A binder for this site on ribosome-binding factor A from Auritidibacter faces a mixed surface: a helix bearing aliphatic side chains among charged ones, next to strands and loops rich in polar groups. The chemical problem is to cover the nonpolar parts while leaving the polar groups with water or a suitable partner.

Target sequence: MANNNRPARLAQRIKVILAEALQKTVKDDRVENVTITDAKVTNDLQQATVYYTVYGDEDTVAAGHAAMTEHRGMLRREMGRGLNIRLVPTLELVPDTVPEAAAHLEDILRAARARDEELAANRDESQYAGEANPYRTSDHHRSGD

Starting minibinder, 69 residues: HEEKEARELLPVFITFLRHGMAEEFVKKLFENFSREKIERIYLSWKRMPGMEETAEKFYRAFLEYLRSQ

Here is the predicted structure of the unmutated complex.
Amino acid sequence: MANNNRPARLAQRIKVILAEALQKTVKDDRVENVTITDAKVTNDLQQATVYYTVYGDEDTVAAGHAAMTEHRGMLRREMGRGLNIRLVPTLELVPDTVPEAAAHLEDILRAARARDEELAANRDESQYAGEANPYRTSDHHRSGD
Amino acid sequence: HEEKEARELLPVFITFLRHGMAEEFVKKLFENFSREKIERIYLSWKRMPGMEETAEKFYRAFLEYLRSQ
């Protein structure tokens, strides 16, 4: 599947559009320390997730997050105007702060450890693939595999 | 497999780096991965367009961690 060029190009355009909107269109001092760090768009082009950071002390960080929440609607409108497309993706703004990045890191590391443990368990117990997980009900219910 | 993990880790490293916490990120990786795996992650990042400088900053923190142990 080499056809995901369009979501990546859209995500890059969204990053540029929103960075410019924060600088020029959002008239709110609280976003002065906000930086767009990444964007993702689903393959159906209907959902955009945009990551941002806020630099500063705890009060500045809290104010920046509040301002991003308050201005989400305006930012989505600016995204749609800049993309000039008929169906504007939904916009989710996700703080990319050190505490949240650290939590995300732990999730990634936990998943890596769980895979290693499953491989060890499968080597010990069974030569089949896939069946070893019936005892992990939450993973089983949510796994798309 | 490791390519997926490298892609997941890169935005997190960028956030740590921007806050001056590259060493803490490196330490966390050593607590969970072998040196060899960490080096493969670095090489994956270095090959990504536009990420060469970021990957080199990671590598400097990686070497500093090793020297300090």
């Amino acid at each position: 599947m080499a056809n995901n060029n369009r979501p990546a190009r859209l995500a890059q355009r969204i990053k540029v559009i929103l960075a410019e909107a924060l600088q020029k269109t959002v008239k709110d001092d609280r976003v002065e320390n906000v930086t767009i760090t990444d964007a993702k768009v689903t393959n159906d082009l209907q959902q955009a997730t945009v990551y941002y950071t806020v630099y500063g002390d705890e009060d500045t960080v809290a104010a920046g997050h509040a301002a991003m929440t308050e201005h989400r609607g305006m930012l989505r409108r600016e995204m749609g105007r800049g993309l000039n497309i008929r169906l504007v993706p939904t916009l989710e703004l996700v703080p990319d702060t050190v505490p949240e990045a650290a939590a995300h890191l732990e999730d990634i590391l936990r998943a890596a450890r769980a895979r290693d443990e499953e491989l060890a368990a499968n080597r010990d117990e069974s030569q089949y693939a896939g069946e070893a997980n019936p005892y992990r009900t939450s993973d089983h219910h949510r796994s798309g595999d | 497999h490791e390519e997926k993990e490298a892609r997941e880790l890169l935005p997190v490293f960028i956030t740590f780096l921007r806050h001056g916490m590259a060493e803490e990120f490196v330490k966390k990786l050593f607590e969970n991965f072998s040196r060899e795996k960490i080096e493969r992650i670095y090489l994956s990042w270095k090959r990504m367009p536009g990420m060469e400088e970021t990957a080199e900053k990671f590598y400097r923190a990686f070497l500093e961690y090793l020297r300090s142990q």

All structures and binding effects described here are computed, and none comes from experiment. In the starting model, binder helix 1 runs along target A101, H104 and I108 and reaches the loop at D96, while binder helix 2 covers target L105 and L109.

The first candidate carries E5K and T15L, and its predicted binding shows a loss relative to the starting design. Originally, binder E5 forms a salt bridge with target R115, and binder T15 hydrogen-bonds to target D96 and rests against A101. The variant cannot be placed reliably, so its contacts are unknown. Lysine could repel the arginine, or leucine could crowd the loop, but the two effects cannot be separated.

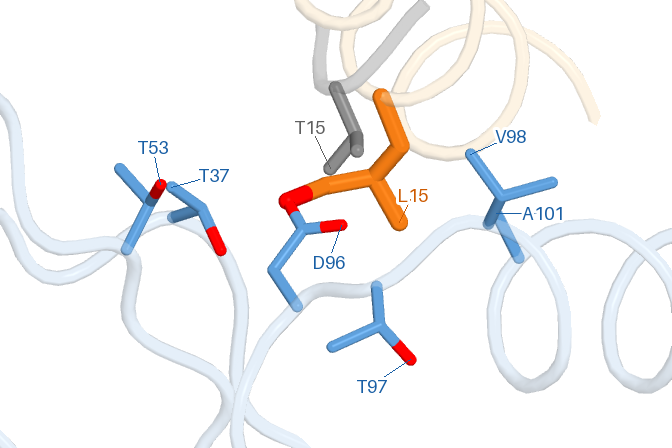
T15L near target D96, T97, V98 and A101, with the old side chain gray, the new one orange and target residues blue. Throughout, dashed lines are the polar contacts of just the one model drawn; only those that persist from model to model count as bonds in the text.

Upon F25W, the complex is predicted to form less readily. F25, on binder helix 2, lies against target L105, and with tryptophan there the model settles on no dependable arrangement. The larger indole may not fit the space available to a phenyl ring.

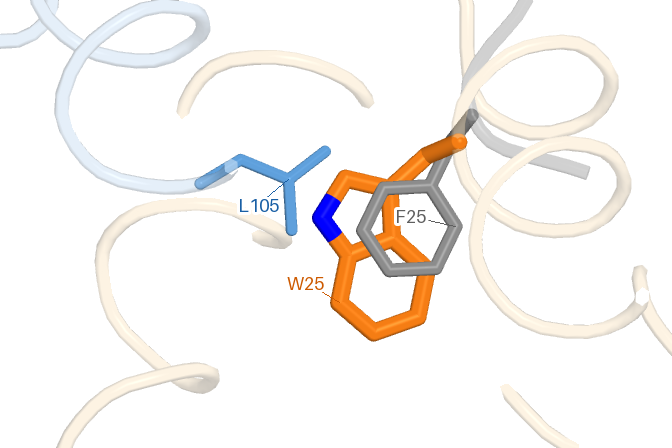
F25W beside target L105.

In a word, the predicted effect of H1Q with P11Y is neutral. Binder H1 only grazes target R115, and glutamine makes no lasting contact. Binder P11 skims target D38 and D96, whereas tyrosine packs against T49 on a target strand and hydrogen-bonds to it. Binder K4 also ceases to sit near the like-charged target R115. These apparently useful shifts bring no net benefit, and neither change is kept.

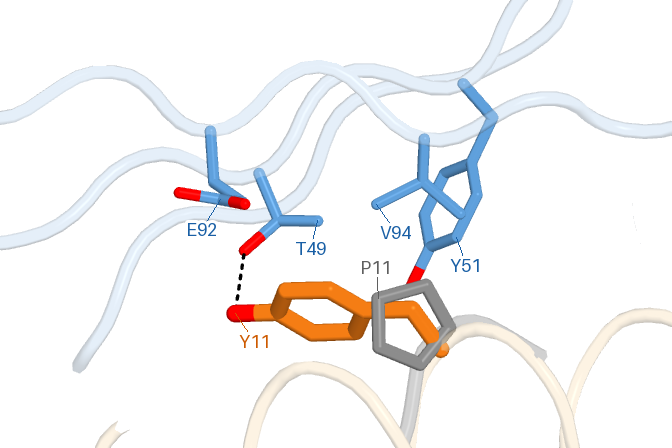
P11Y near target T49, Y51, E92 and V94, with the old binder laid onto the new pose.

The consequence of T15V is strengthened binding in the model. This helix 1 position gives up its hydrogen bond to target D96, but still packs against D96 and A101 and now also meets Y51 and T97. Valine has nearly the shape of threonine, with a methyl in place of the hydroxyl, so the site appears to value nonpolar packing above that bond. This candidate becomes the best design so far.

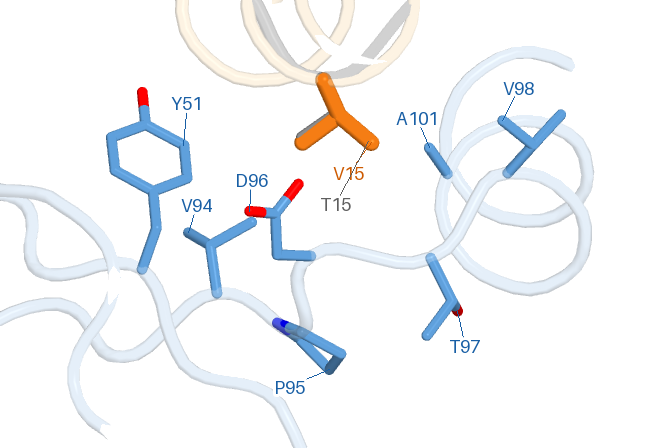
T15V among target Y51, D96, T97 and A101, with the old binder laid onto the new pose.

Binding is next computed for F16I with P49Y, and the result is parity with the best design so far. Binder F16 spans target V98, A101, A102 and L105, while isoleucine reaches only A101. On binder helix 3, tyrosine meets target N43 as proline does. Binder R18 stops packing against target D96, and binder E5 is no longer near the like charge of target D116. Gains and losses may offset one another, and the pair is not carried forward.

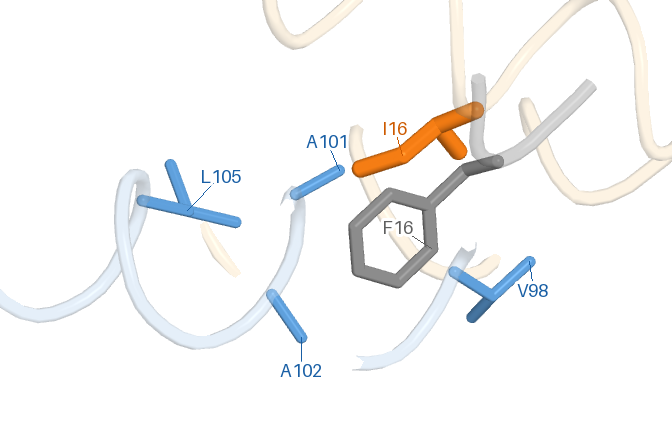
F16I beside target V98, A101, A102 and L105.

With E5I and E8Q, both on helix 1, the complex is expected to form as readily as before. Position 5 loses its salt bridge to target R115 and its unfavorable proximity to D116, keeping contact with A112 and adding I108. Position 8 lies against target I108 either way, and binder N32 loses its hydrogen bond to target R113. Nonpolar contact and reduced repulsion may compensate for the lost polar bonds. Neither change is retained.

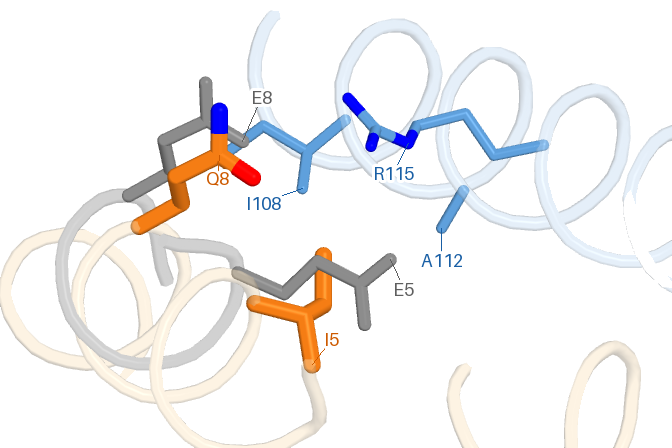
E5I and E8Q alongside target I108, A112 and R115.

Summed up briefly, the prediction for W45F with P49V is far better. Both lie on binder helix 3. Neither aromatic residue at position 45 holds a contact with the target, and valine touches target N43 more lightly than proline does. The gains appear elsewhere: binder M48 forms a backbone-to-backbone hydrogen bond with target N43, and binder R18 packs against target D38, although binder P11 leaves target Y51. Helix 3 may seat differently against the target loop, but neither change can be credited alone. Both join T15V in the best design so far.

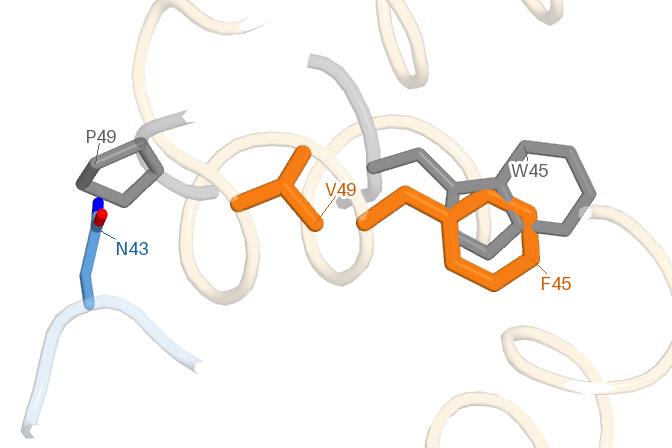
P49V and W45F, shown with target N43.

The modelled consequence of K28R with F33W is weakened binding. Arginine on helix 2 keeps the lysine's packing against target L105 and L109 and its salt bridge to E106, but comes close to target R113. In the following binder loop, tryptophan covers target L109 and A112 just as phenylalanine does. Repulsion between the arginines is plausible, though the larger ring could also contribute.

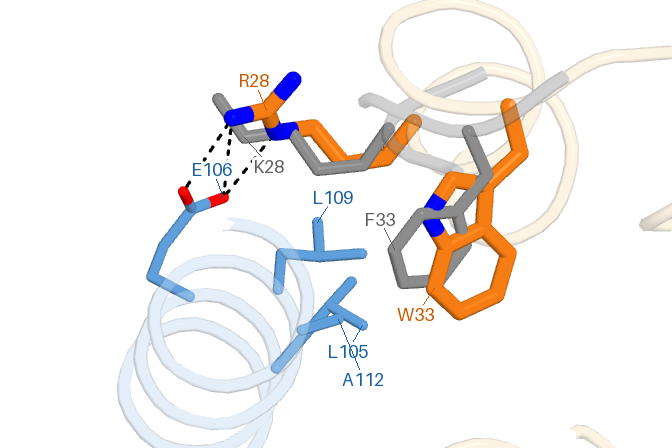
K28R and F33W against target L105, E106, L109 and A112.

For K28R paired with V49A, computed binding shows a large loss relative to the best design so far. Arginine keeps target L105 and the E106 salt bridge but leaves L109. Alanine, like valine, only brushes target N43, yet the backbone bond from binder M48 to N43 disappears. Valine may help position this part of helix 3, although the accompanying K28R prevents a firm assignment.

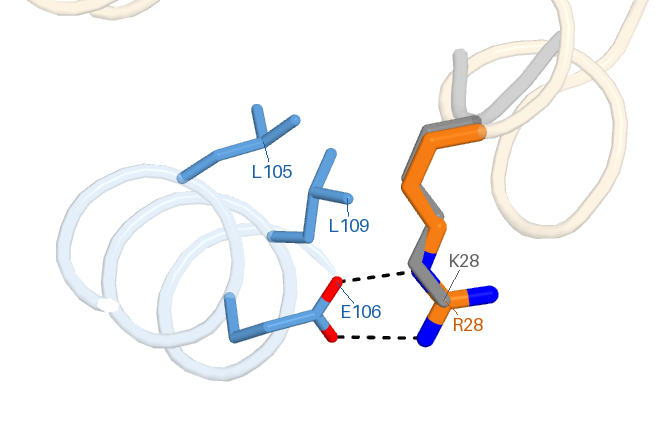
K28R near target L105, E106 and L109.

Upon F16A and N32L, the modelled complex forms much less readily. Alanine loses the packing of binder F16 against target A101, A102 and L105. Leucine on helix 2 touches target L109 and R113 but cannot supply the asparagine's hydrogen bond to R113. New contacts from binder P11 to target Y51 and binder L29 to target L109 do not compensate. A gap at position 16, where the earlier isoleucine retains some contact, is a likely cost, but either change may be responsible.

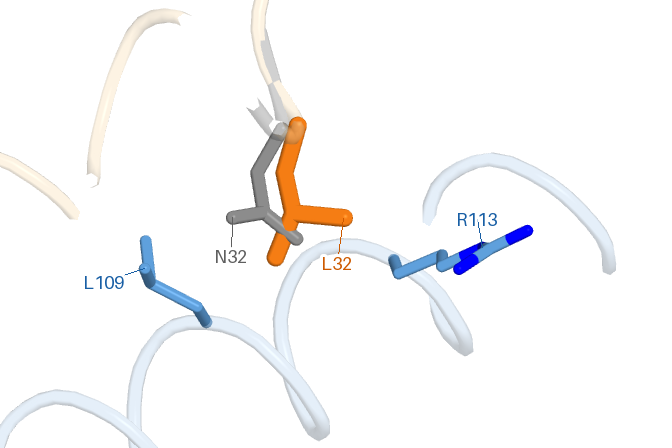
N32L beside target L109 and R113.

The short verdict on P11H is far worse predicted binding. Proline on helix 1 rests against target T49, whereas histidine hydrogen-bonds to target E92. Farther away, binder K37 loses its salt bridge to target D116, and binder M48 loses its backbone bond to target N43. Tyrosine is tolerated here in an earlier design, so size alone is an unlikely explanation. The new bond may instead favor a position that pulls helix 3 from its partners.

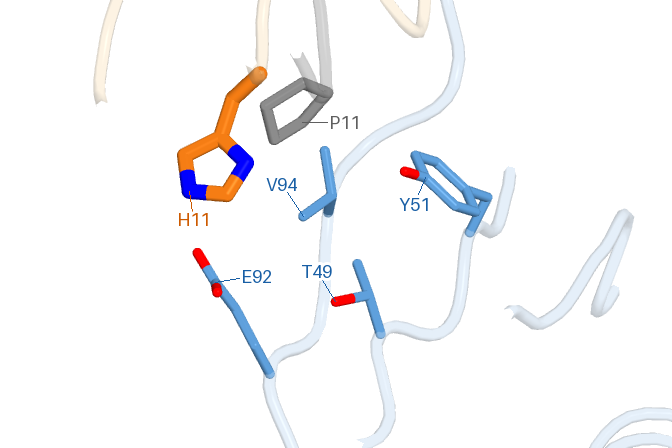
P11H near target T49, Y51, E92 and V94.

The predicted consequence of H19N is greatly weakened binding. H19, on binder helix 1, hydrogen-bonds to both the backbone and side chain of target D96 and touches V98. Asparagine keeps only the V98 contact, and binder R18 stops packing against target D38 and D96. Binder P11 and F16 gain contacts with target Y51 and V98, respectively, without making up the difference. The shorter amide probably cannot reproduce the imidazole's bonding geometry.

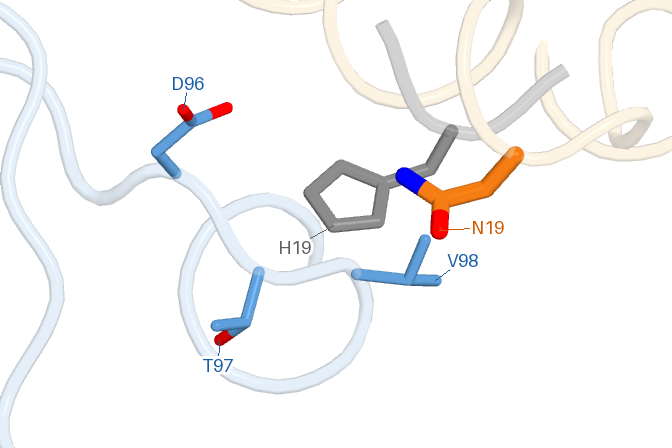
H19N beside target D96, T97 and V98.

When binding is modelled for V15H, the result is a large loss against the best design so far. Valine nestles among target Y51, D96, T97 and A101, while the histidine variant yields no trustworthy placement. Together with the gain over threonine and the loss in the leucine-containing candidate, this suggests a tight pocket suited to a small, beta-branched, nonpolar side chain.

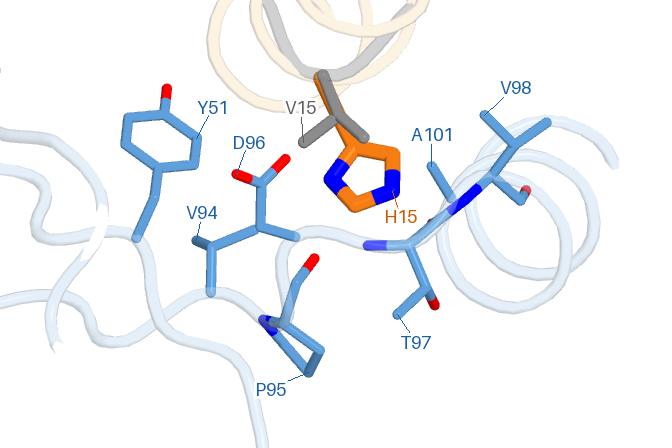
V15H among target Y51, D96, T97 and A101, with the variant laid onto the earlier design's pose.

After R7N, the complex is predicted to form about as readily. Both side chains at this helix 1 position make only glancing contact with target Q47, so the length and charge of arginine seem to matter little. The best design so far keeps R7.

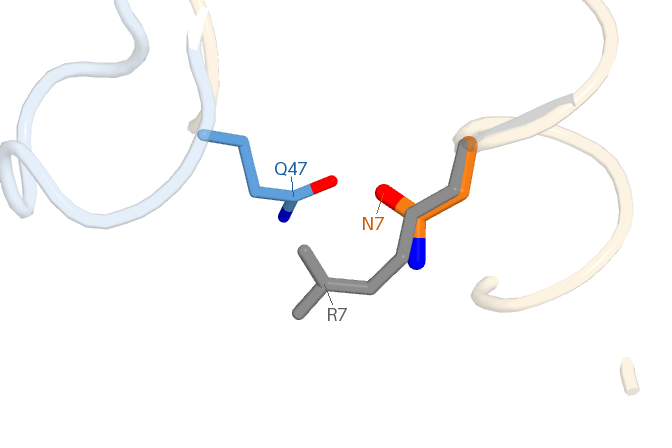
R7N near target Q47.

In one word, the prediction for N32Y with K37G is worse. Tyrosine packs against target L109 and R113 and hydrogen-bonds to E106 in place of R113. Glycine removes the salt bridge from binder helix 3 to target D116, and binder F33 loses contact with target A112. Glycine may also loosen the helix, but the share of each change is unresolved.

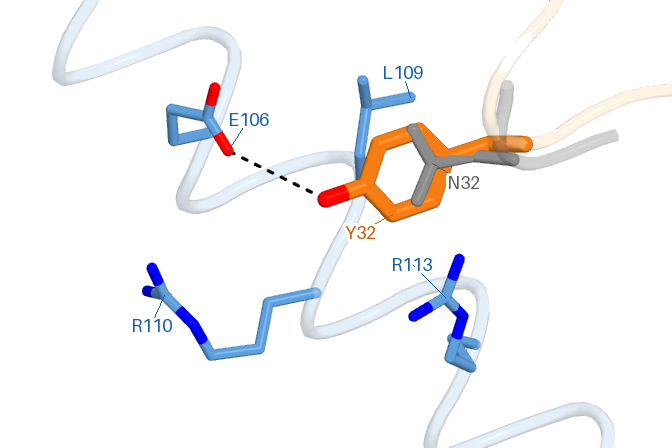
N32Y among target E106, L109, R110 and R113.

P11E with R47K results in much weaker computed binding. Glutamate still touches target T49, but lysine loses the backbone hydrogen bond that binder R47 makes with target N43. The neighboring bond from binder M48 to N43 also goes, as does packing of binder V12 against target L105. An acid near target E92 may be unfavorable, and either change could disturb the seating of helix 3.

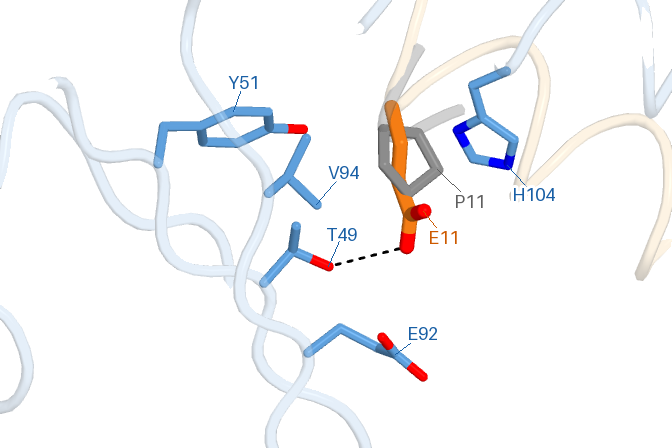
P11E near target T49, Y51, E92, V94 and H104.

For L9V, predicted binding falls far below that of the best design so far. Leucine on helix 1 contacts target I108, while valine contacts L105 instead. Binder F16 in turn leaves target L105 and picks up V98. The shorter side chain may shift how the two helices align, and valine's lower helix propensity could add to the cost.

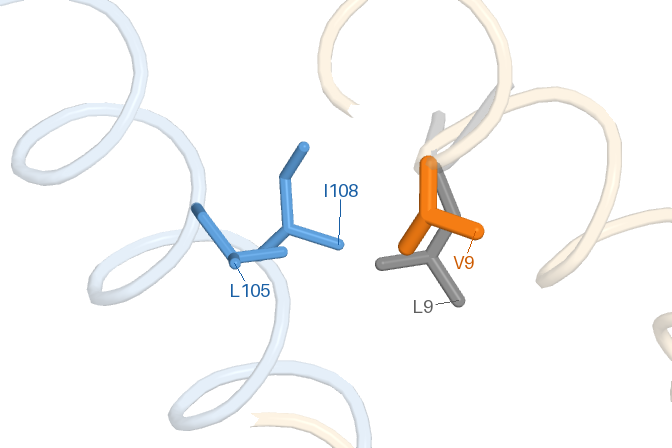
L9V beside target L105 and I108.

The best design overall carries T15V, W45F and P49V. It is predicted to bind far better than the starting design, and its interface is modelled with confidence.

Final sequence: HEEKEARELLPVFIVFLRHGMAEEFVKKLFENFSREKIERIYLSFKRMVGMEETAEKFYRAFLEYLRSQ

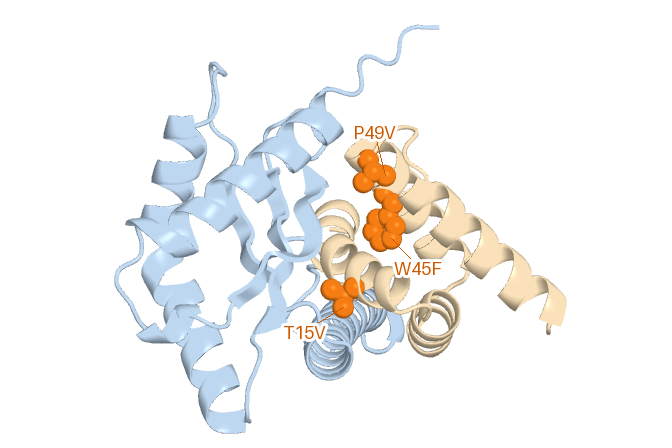
The final complex, with the target pale blue, the binder pale orange and the side chains from T15V, W45F and P49V as orange spheres.

The predictions favor a binder that lays a nonpolar face along the target helix from V98 to A112, supplied here by binder L9, V12, F16, M21, F25 and F33. Leucine is preferred to valine at position 9, and phenylalanine to tryptophan at 25, while position 16 appears to need a substantial hydrophobic side chain. At the target's D96 loop, the models favor a compact valine at binder position 15 and a hydrogen-bonding histidine at 19, with binder R18 pairing with target D38 and D96. Along the polar edge, binder K28, N32 and K37 meet target E106, R113 and D116, respectively.

The models also favor F45 and V49 as a pair, with binder R47 and M48 making backbone hydrogen bonds to target N43. Every candidate that loses the M48 bond fares far worse. Binder positions 5, 7 and 8 tolerate the changes tried. The predictions argue against histidine at 11 or 15 and, less certainly because they come in paired changes, against glutamate at 11, arginine at 28 and glycine at 37. A new local hydrogen bond is not expected to help if it costs established contacts elsewhere.